The binder covers a surface near the C-terminus of a DUF6998 domain-containing protein from the Parcubacteria group. Here a short helix and its flanking loops lie beside strands, presenting lysines and arginines among tyrosines, an isoleucine and a proline. The binder is a nanobody, and both chains are numbered sequentially, not by an antibody scheme.

Target sequence: MKLARKSTQSLMTAYSDILKELRRRKVVRTSNSPTGDYAELLACKKFHLKSAPPSTKSYDAKDKRGNKYQIKSRRLTVENKTQLLGVIRGLGKADFKFLIVVIFNEDYSVRYYYKMPKKVIKQYAKFSKHQNGHILNMRGQVKNDPRASIYKVNNKL

Starting binder: QVQLVESGGGLVQPGGSLRLSCAASGFTFSDYKMSWVRQAPGEGFEWVSSIDDEGDTGDGDSAKGRFTTSRDDAKNTLYLQMSNLQPEDTGVYYCATKLVDIDGPEWDSWGQGTQVTVSS

The predicted pose of the binder on its target:
């Protein structure tokens, strides 16, 4: 059957399987992942957001009310189950109001979404002088703070 | 039908301990973050603690150091072990969760609550 007739989720699952086999064969070492772009697509669909123009640096998406969002993601794998997100720059002066976190299982199915206001990030994230930004670990208390809403999920497009 | 049923409340002296239970049914308990929320007389709701499906916990300011939240997924039961109880801990304790997968209240499913009274 042609790939064009497969669902987006089916294609992402197949891509994960291909990477796993290539890694088993020691051909690849976990480079060039579509994780961030896919997370943005899914988050925008689920939360009814419009992606920012490609040149935009301060936010990833907006809702209909003009609230600005950053979107971070993490794919959990057998070899790396950490939920340490990428650096959040400009937290003190950034104009975004909400963070969406997309946590993927290894097969690119969504394990969960979180949505939280910027003040929750300020409470739990640690400033890294070396990376010049804030680092948020999703393992721990932040996932259980009631201002960090969890959404269990519809993975299909 | 979704049900959350709290038990284990009662009258206790200051410094005492209680263990609350919440029996859950009507949904896949192991998939959901579960929370304890309390309401003192004449007050709003106060988040006490939560435990998620990965076993991580979060504690509100009043619970830190004194209360321990746990879950038994095989028994569909949420627990709150409370120690060193004080009169300020008096209130109705609710088991709550969010079952609806859209934007909305953090707690959309609630039990009936169990009364905890701490007095001399």
């Amino acid at each position: 059957m042609k790939l064009a007739r497969k669902s987006t989720q089916s294609l992402m699952t197949a891509y994960s399987d291909i990477l796993k086999e290539l890694r088993r064969r020691k051909v690849v070492r976990t480079s060039n992942s579509p994780t961030g772009d896919y997370a943005e697509l899914l988050a925008c669909k689920k939360f009814h957001l419009k992606s920012a123009p490609p040149s935009t640096k301060s936010y990833d998406a907006k809702d209909k009310r003009g609230n600005k969002y950053q979107i971070k993601s993490r794919r959990l794998t057998v070899e790396n189950k950490t939920q340490l997100l990428g650096v959040i720059r400009g937290l003190g002066k950034a104009d975004f109001k909400f963070l969406i976190v997309v946590i993927f299982n290894e097969d690119y199915s969504v394990r969960y979404y979180y949505k939280m206001p910027k003040k929750v990030i300020k409470q739990y994230a640690k400033f890294s002088k070396h990376q010049n930004g804030h680092i948020l670990n999703m393992r721990g208390q932040v996932k259980n703070d009631p201002r960090a809403s969890i959404y269990k999920v519809n993975n299909k497009l | 039908q979704v049900q959350l049923v709290e038990s284990g409340g009662g009258l206790v002296q200051p410094g005492g301990s209680l263990r609350l239970s919440c029996a859950a049914s009507g949904f896949t308990f192991s998939d959901y973050k579960m929370s304890w929320v309390r309401q003192a007389p004449g007050e709003g709701f106060e988040w006490v603690s939560s435990i998620d499906d990965e076993g991580d916990t979060g504690d509100g300011d009043s619970a830190k150091g004194r209360f321990t939240t746990s879950r038994d997924d095989a028994k569909n039961t949420l627990y709150l072990q409370m120690s060193n109880l004080q009169p300020e801990d008096t209130g109705v304790y609710y088991c709550a969760t969010k079952l609806v997968d859209i934007d909305g209240p953090e707690w959309d499913s609630w039990g009936q609550g169990t009364q905890v009274t701490v007095s001399s």

The starting binder meets this basic surface largely with acidic side chains. In its CDR2 loop, D52, E54 and D56 gather around target R139, K143 and N144. In CDR3, D101 and D103 pair with target K46 and K115, respectively. Nothing here is measured: the structures are predictions, and each effect on binding is a computed judgement of the modelled interface.

## Mutant 1

D56T+G58H+E106F is predicted to bind far more weakly than the start. Binder D56 originally forms salt bridges with target R139 and K143, G58 grazes target Q141 and N144, and E106 hydrogen-bonds to target S149. The mutant cannot be placed reliably, and no single edit can be blamed.

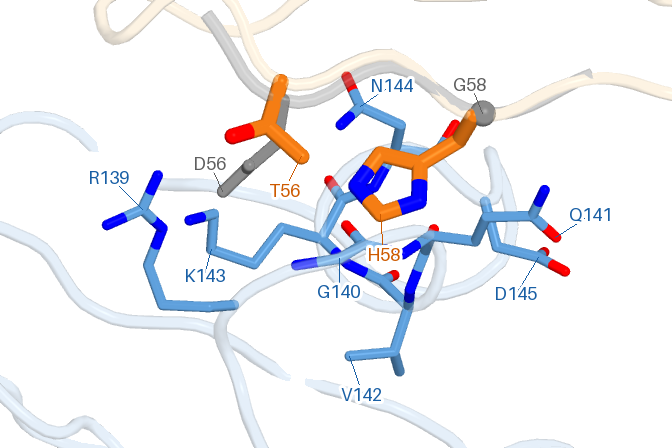
D56T and G58H overlaid on the earlier pose near target R139, K143 and N144, with old side chains gray, new ones orange and target residues blue. In every panel, a dashed line is a polar contact in that particular model; the description keeps to bonds found in a majority of the models.

## Mutant 2

With D56F alone, predicted affinity decreases sharply. Phenylalanine cannot reproduce the aspartate's salt bridges or its hydrogen bond to the backbone of target G140. That loss may be costly in this background, though no dependable pose confirms it.

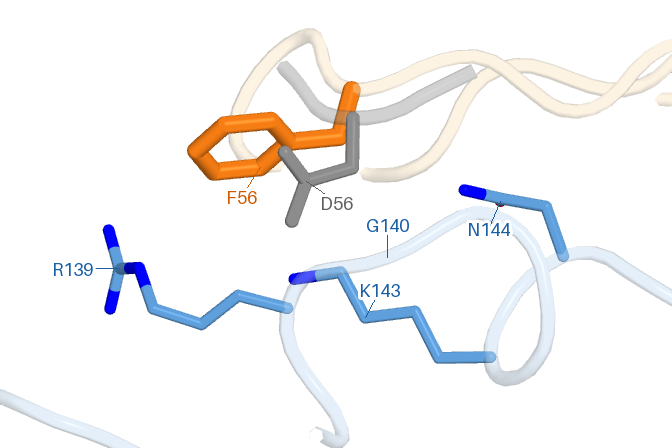
D56F beside target R139, G140, K143 and N144.

## Mutant 3

G58Y is expected to hurt greatly. The glycine only brushes target Q141 and N144, and the mutant's placement is uncertain. A tyrosine may be too bulky here, or the loop may need glycine's flexibility.

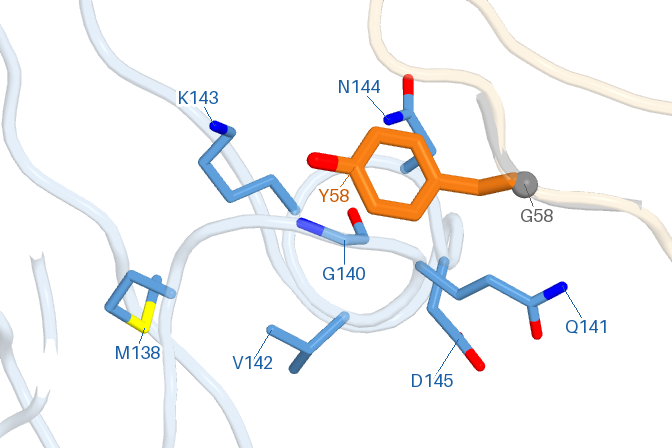
G58Y overlaid on the earlier pose near target Q141 and N144.

## Mutant 4

The modelled interaction gets stronger with D103E. The aspartate forms a salt bridge with target K115 and a hydrogen bond with target Y151. Glutamate gives up the Y151 contacts but keeps the bridge and now also rests against K115. Its extra methylene plausibly lets the charge reach the lysine more comfortably. This mutant becomes the current lead.

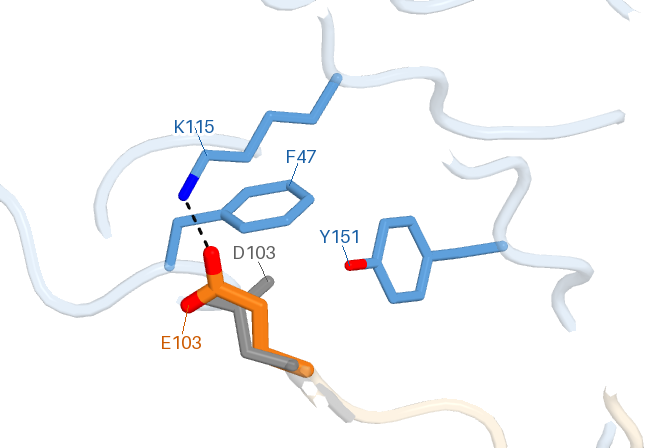
D103E beside target F47, K115 and Y151.

## Mutant 5

Adding D53W leaves predicted affinity about the same. A salt bridge to target K152 gives way to an indole lying against target Y112, K143, I150 and K152. Binder D52 gains contact with target K143, while binder E106 loses contact with target P146. Gains and losses appear to cancel, and the edit is not kept.

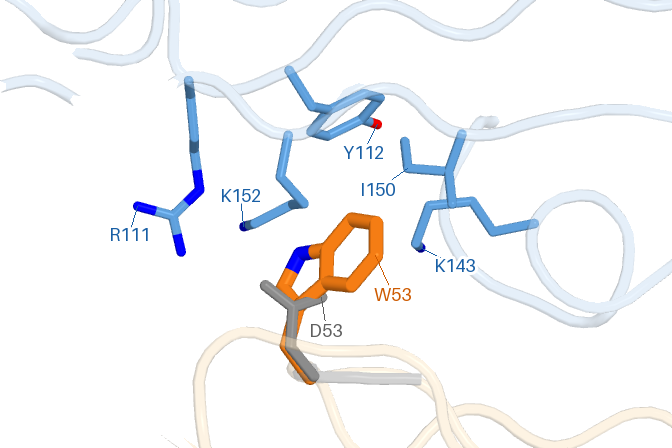
D53W among target Y112, K143, I150 and K152.

## Mutant 6

D56F, now on the lead carrying E103, makes the modelled interaction much weaker. The ring leans on target R139 and the backbone hydrogen bond to target N144 survives, but the R139 salt bridge and the contacts with target G140 disappear. New contact between binder D31 and target K152 apparently cannot compensate.

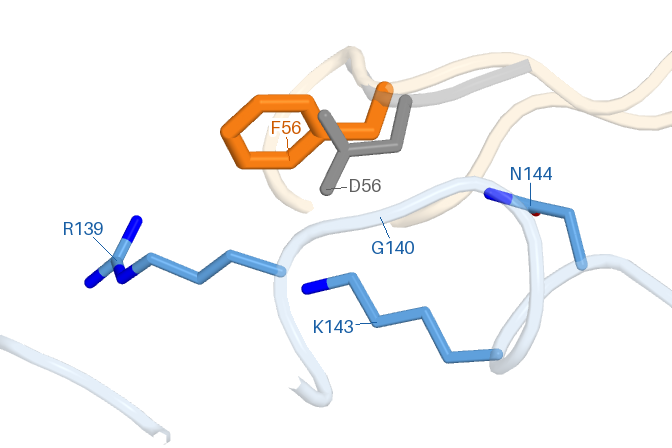
D56F near target R139, G140, K143 and N144.

## Mutant 7

Predicted affinity decreases steeply with I102P+E103D+E106V. Binder P102 engages target Y151 more closely than the isoleucine does, but D103 lacks the bridge to target K115, and V106 loses the hydrogen bond to target S149. Binder D101 also loses its bonds to target K46. Proline may reshape CDR3 and displace these polar groups, although the edits cannot be separated.

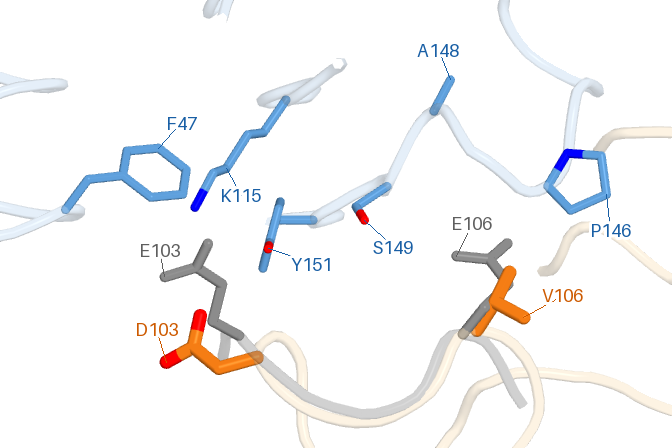
E103D and E106V with target K115, P146, S149 and Y151.

## Mutant 8

The I51P mutant is predicted to bind much more weakly. The backbone of I51 hydrogen-bonds to target N144. Proline has no amide hydrogen and restricts the chain, so it may disrupt this geometry; no trustworthy pose emerges.

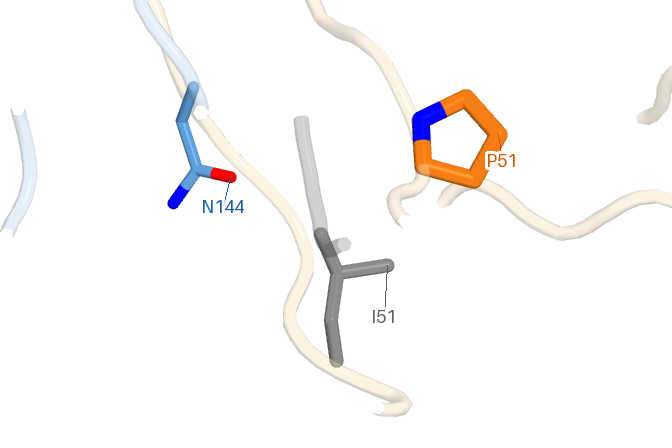
I51P next to target N144.

## Mutant 9

Y32D is expected to hurt badly. This CDR1 tyrosine only skims target K156, and the mutant has no reliable placement. So slight a contact does not explain the result.

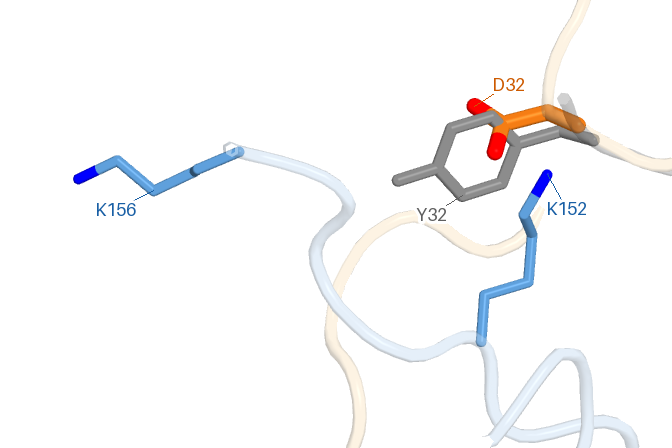
Y32D near target K152 and K156.

## Mutant 10

With Y32E, the modelled interaction again gets far weaker and the pose is unresolved. Neither acid appears to profit from the nearby target lysines, which suggests that the aromatic ring supports the binder's own loops.

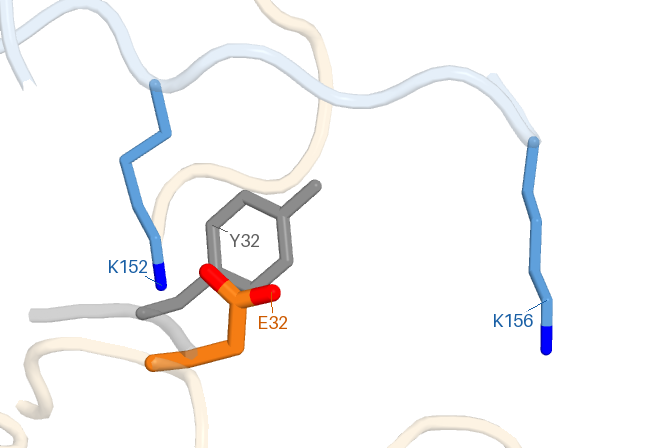
Y32E near target K152 and K156.

## Mutant 11

K33W+D52N+D56S greatly decreases predicted affinity. In the current lead, K33 hydrogen-bonds to the backbone of target K143, D52 pairs with that lysine's charge, and D56 pairs with target R139. The edits remove all three binder charges, but without a credible pose their shares are unknown.

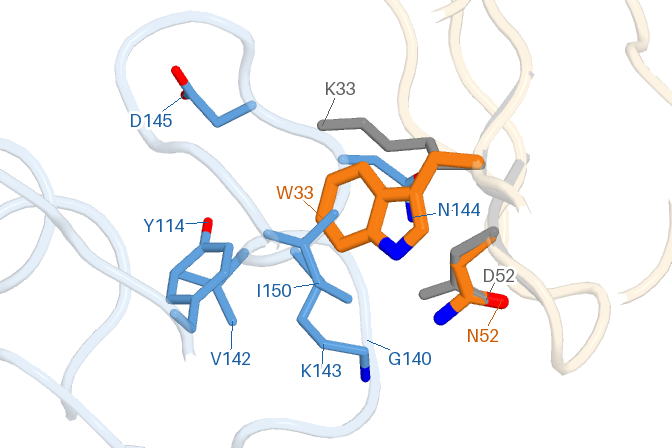
K33W and D52N overlaid on the earlier pose near target K143, N144 and I150.

## Mutant 12

Much weaker binding is predicted for K98H. The lysine lies against target Y151, and the mutant cannot be positioned with confidence. A shorter, stiffer histidine may fail to preserve that contact or the shape of CDR3.

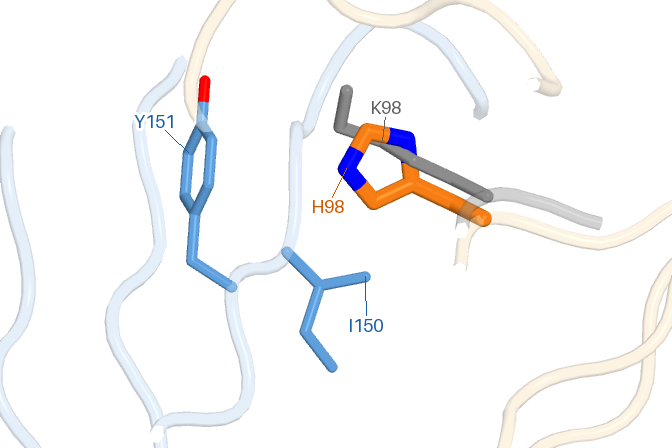
K98H beside target I150 and Y151.

## Mutant 13

D52G makes the modelled interaction far weaker. The aspartate forms a salt bridge with target K143 and hydrogen-bonds to target N144 through both backbone and side chain. Glycine removes the carboxylate, probably an anchor, and leaves no convincing pose.

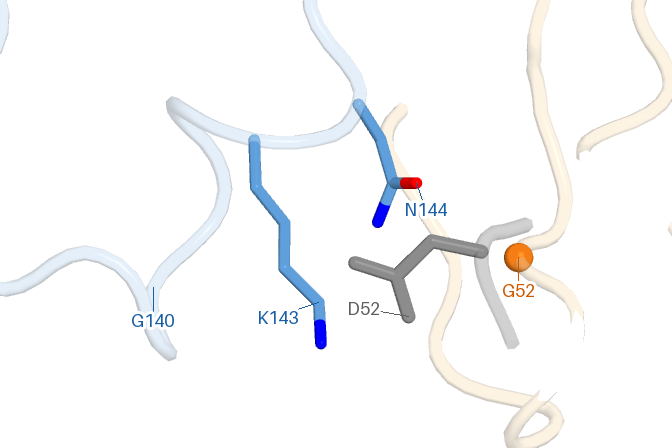
D52G with target G140, K143 and N144.

## Mutant 14

D52L is also expected to hurt severely. Leucine touches target Y112, K143 and I150 and keeps the backbone bond to target N144, but the carboxylate's bonds vanish. Binder D53 also loses its bridge to target K152, and binder E54 its hydrogen bond to target Q83. Nonpolar contact seems a poor substitute for this polar network.

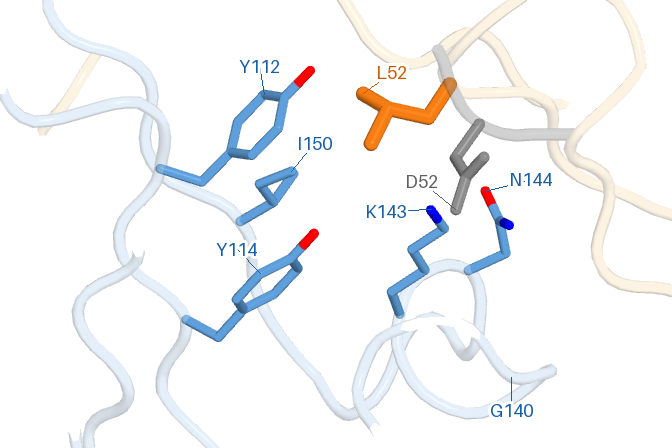
D52L among target Y112, K143, N144 and I150.

## Mutant 15

D53W+D56F+I102Q is predicted to bind more tightly. Binder W53 trades the salt bridge with target K152 for contact with target Y112, Y114, K143 and I150, whose rings and aliphatic carbons suit an indole. F56 loses the aspartate's side-chain bonds but lies against target R139 and G140, keeping its backbone bond to target N144. Q102, like the isoleucine, only grazes target Y151.

Elsewhere, binder D31 gains a backbone hydrogen bond to target Y112 and a salt bridge with target K152, while binder D101 loses contacts with target Y151 and K152. Alone, D53W is predicted to be neutral and D56F very harmful, so the gain seems to depend on context. The rings may settle the interface together, but a contribution from Q102 cannot be excluded. All three edits join E103 in the current lead.

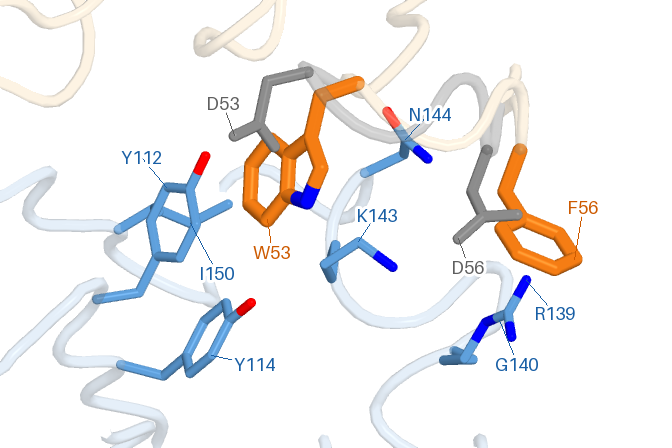
D53W and D56F with target Y112, Y114, R139, G140, K143 and I150.

## Mutant 16

Against this new lead, D31E+I51N+F56S sharply decreases predicted affinity. The edits lengthen the acid paired with target K152, make position 51 polar beside target N144, and remove the ring from target R139 and G140. Any could matter, and the pose is too uncertain to tell.

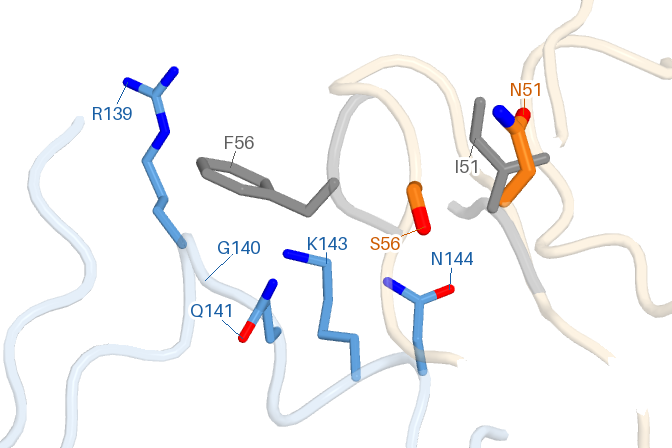
F56S and I51N overlaid on the earlier pose near target R139, G140 and N144.

## Mutant 17

The modelled interaction gets much weaker with T57L. Threonine makes only glancing contact with target Q141 and N144, and the mutant has no settled pose, so the contacts offer no explanation.

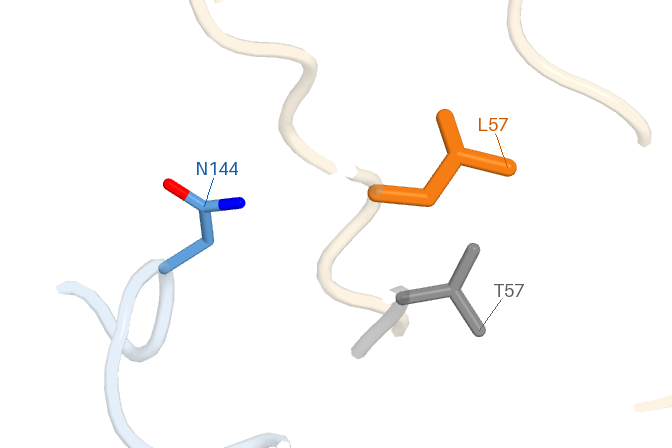
T57L next to target N144.

## Mutant 18

D52W is predicted to bind far more weakly. Tryptophan cannot replace the carboxylate's bonds to target K143 and N144, and no reliable complex emerges. With glycine and leucine faring similarly, the likely common cause is the missing aspartate chemistry.

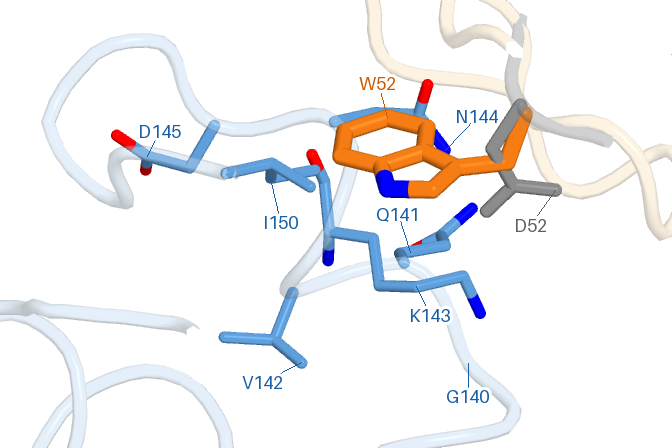
D52W overlaid on the earlier pose near target K143, N144 and I150.

## The resulting design

The best design is mutant 15, which carries D53W+D56F+I102Q+D103E relative to the start. It is predicted to bind far more tightly than the starting binder, with moderate confidence in the modelled interface.

Final binder: QVQLVESGGGLVQPGGSLRLSCAASGFTFSDYKMSWVRQAPGEGFEWVSSIDWEGFTGDGDSAKGRFTTSRDDAKNTLYLQMSNLQPEDTGVYYCATKLVDQEGPEWDSWGQGTQVTVSS

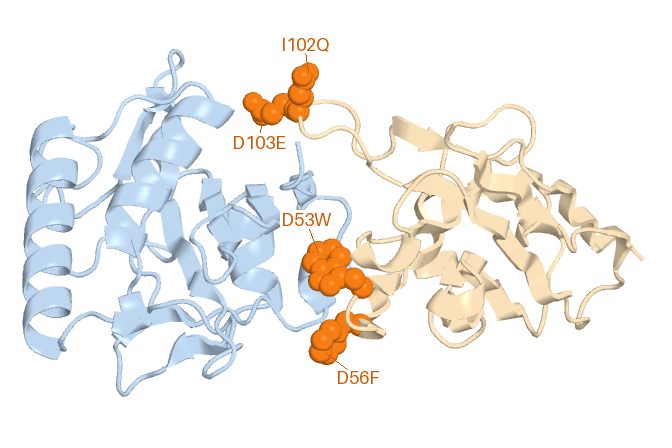
The final complex, with the target pale blue, the binder pale orange and side chains that differ from the start as orange spheres.

## What the target asks of a binder

The predictions favor a polar core around target K143 and N144, built on binder D52 and supported by K33, E54 and the backbone of I51. In CDR3 they favor acids that reach the target's lysines: D101 faces target K46, and glutamate is preferred to aspartate at 103, opposite target K115.

Aromatic side chains can flank this core, with binder W53 against target Y112, Y114 and I150, and binder F56 against target R139 and G140. They are favored as a set with Q102, and neither ring is predicted to help alone.

The predictions argue against replacing binder D52, or introducing proline at 51, an acid at 32, leucine at 57, tyrosine at 58 or histidine at 98. Several of these positions hardly meet the target, so sparse contact does not mean that a residue is free to change.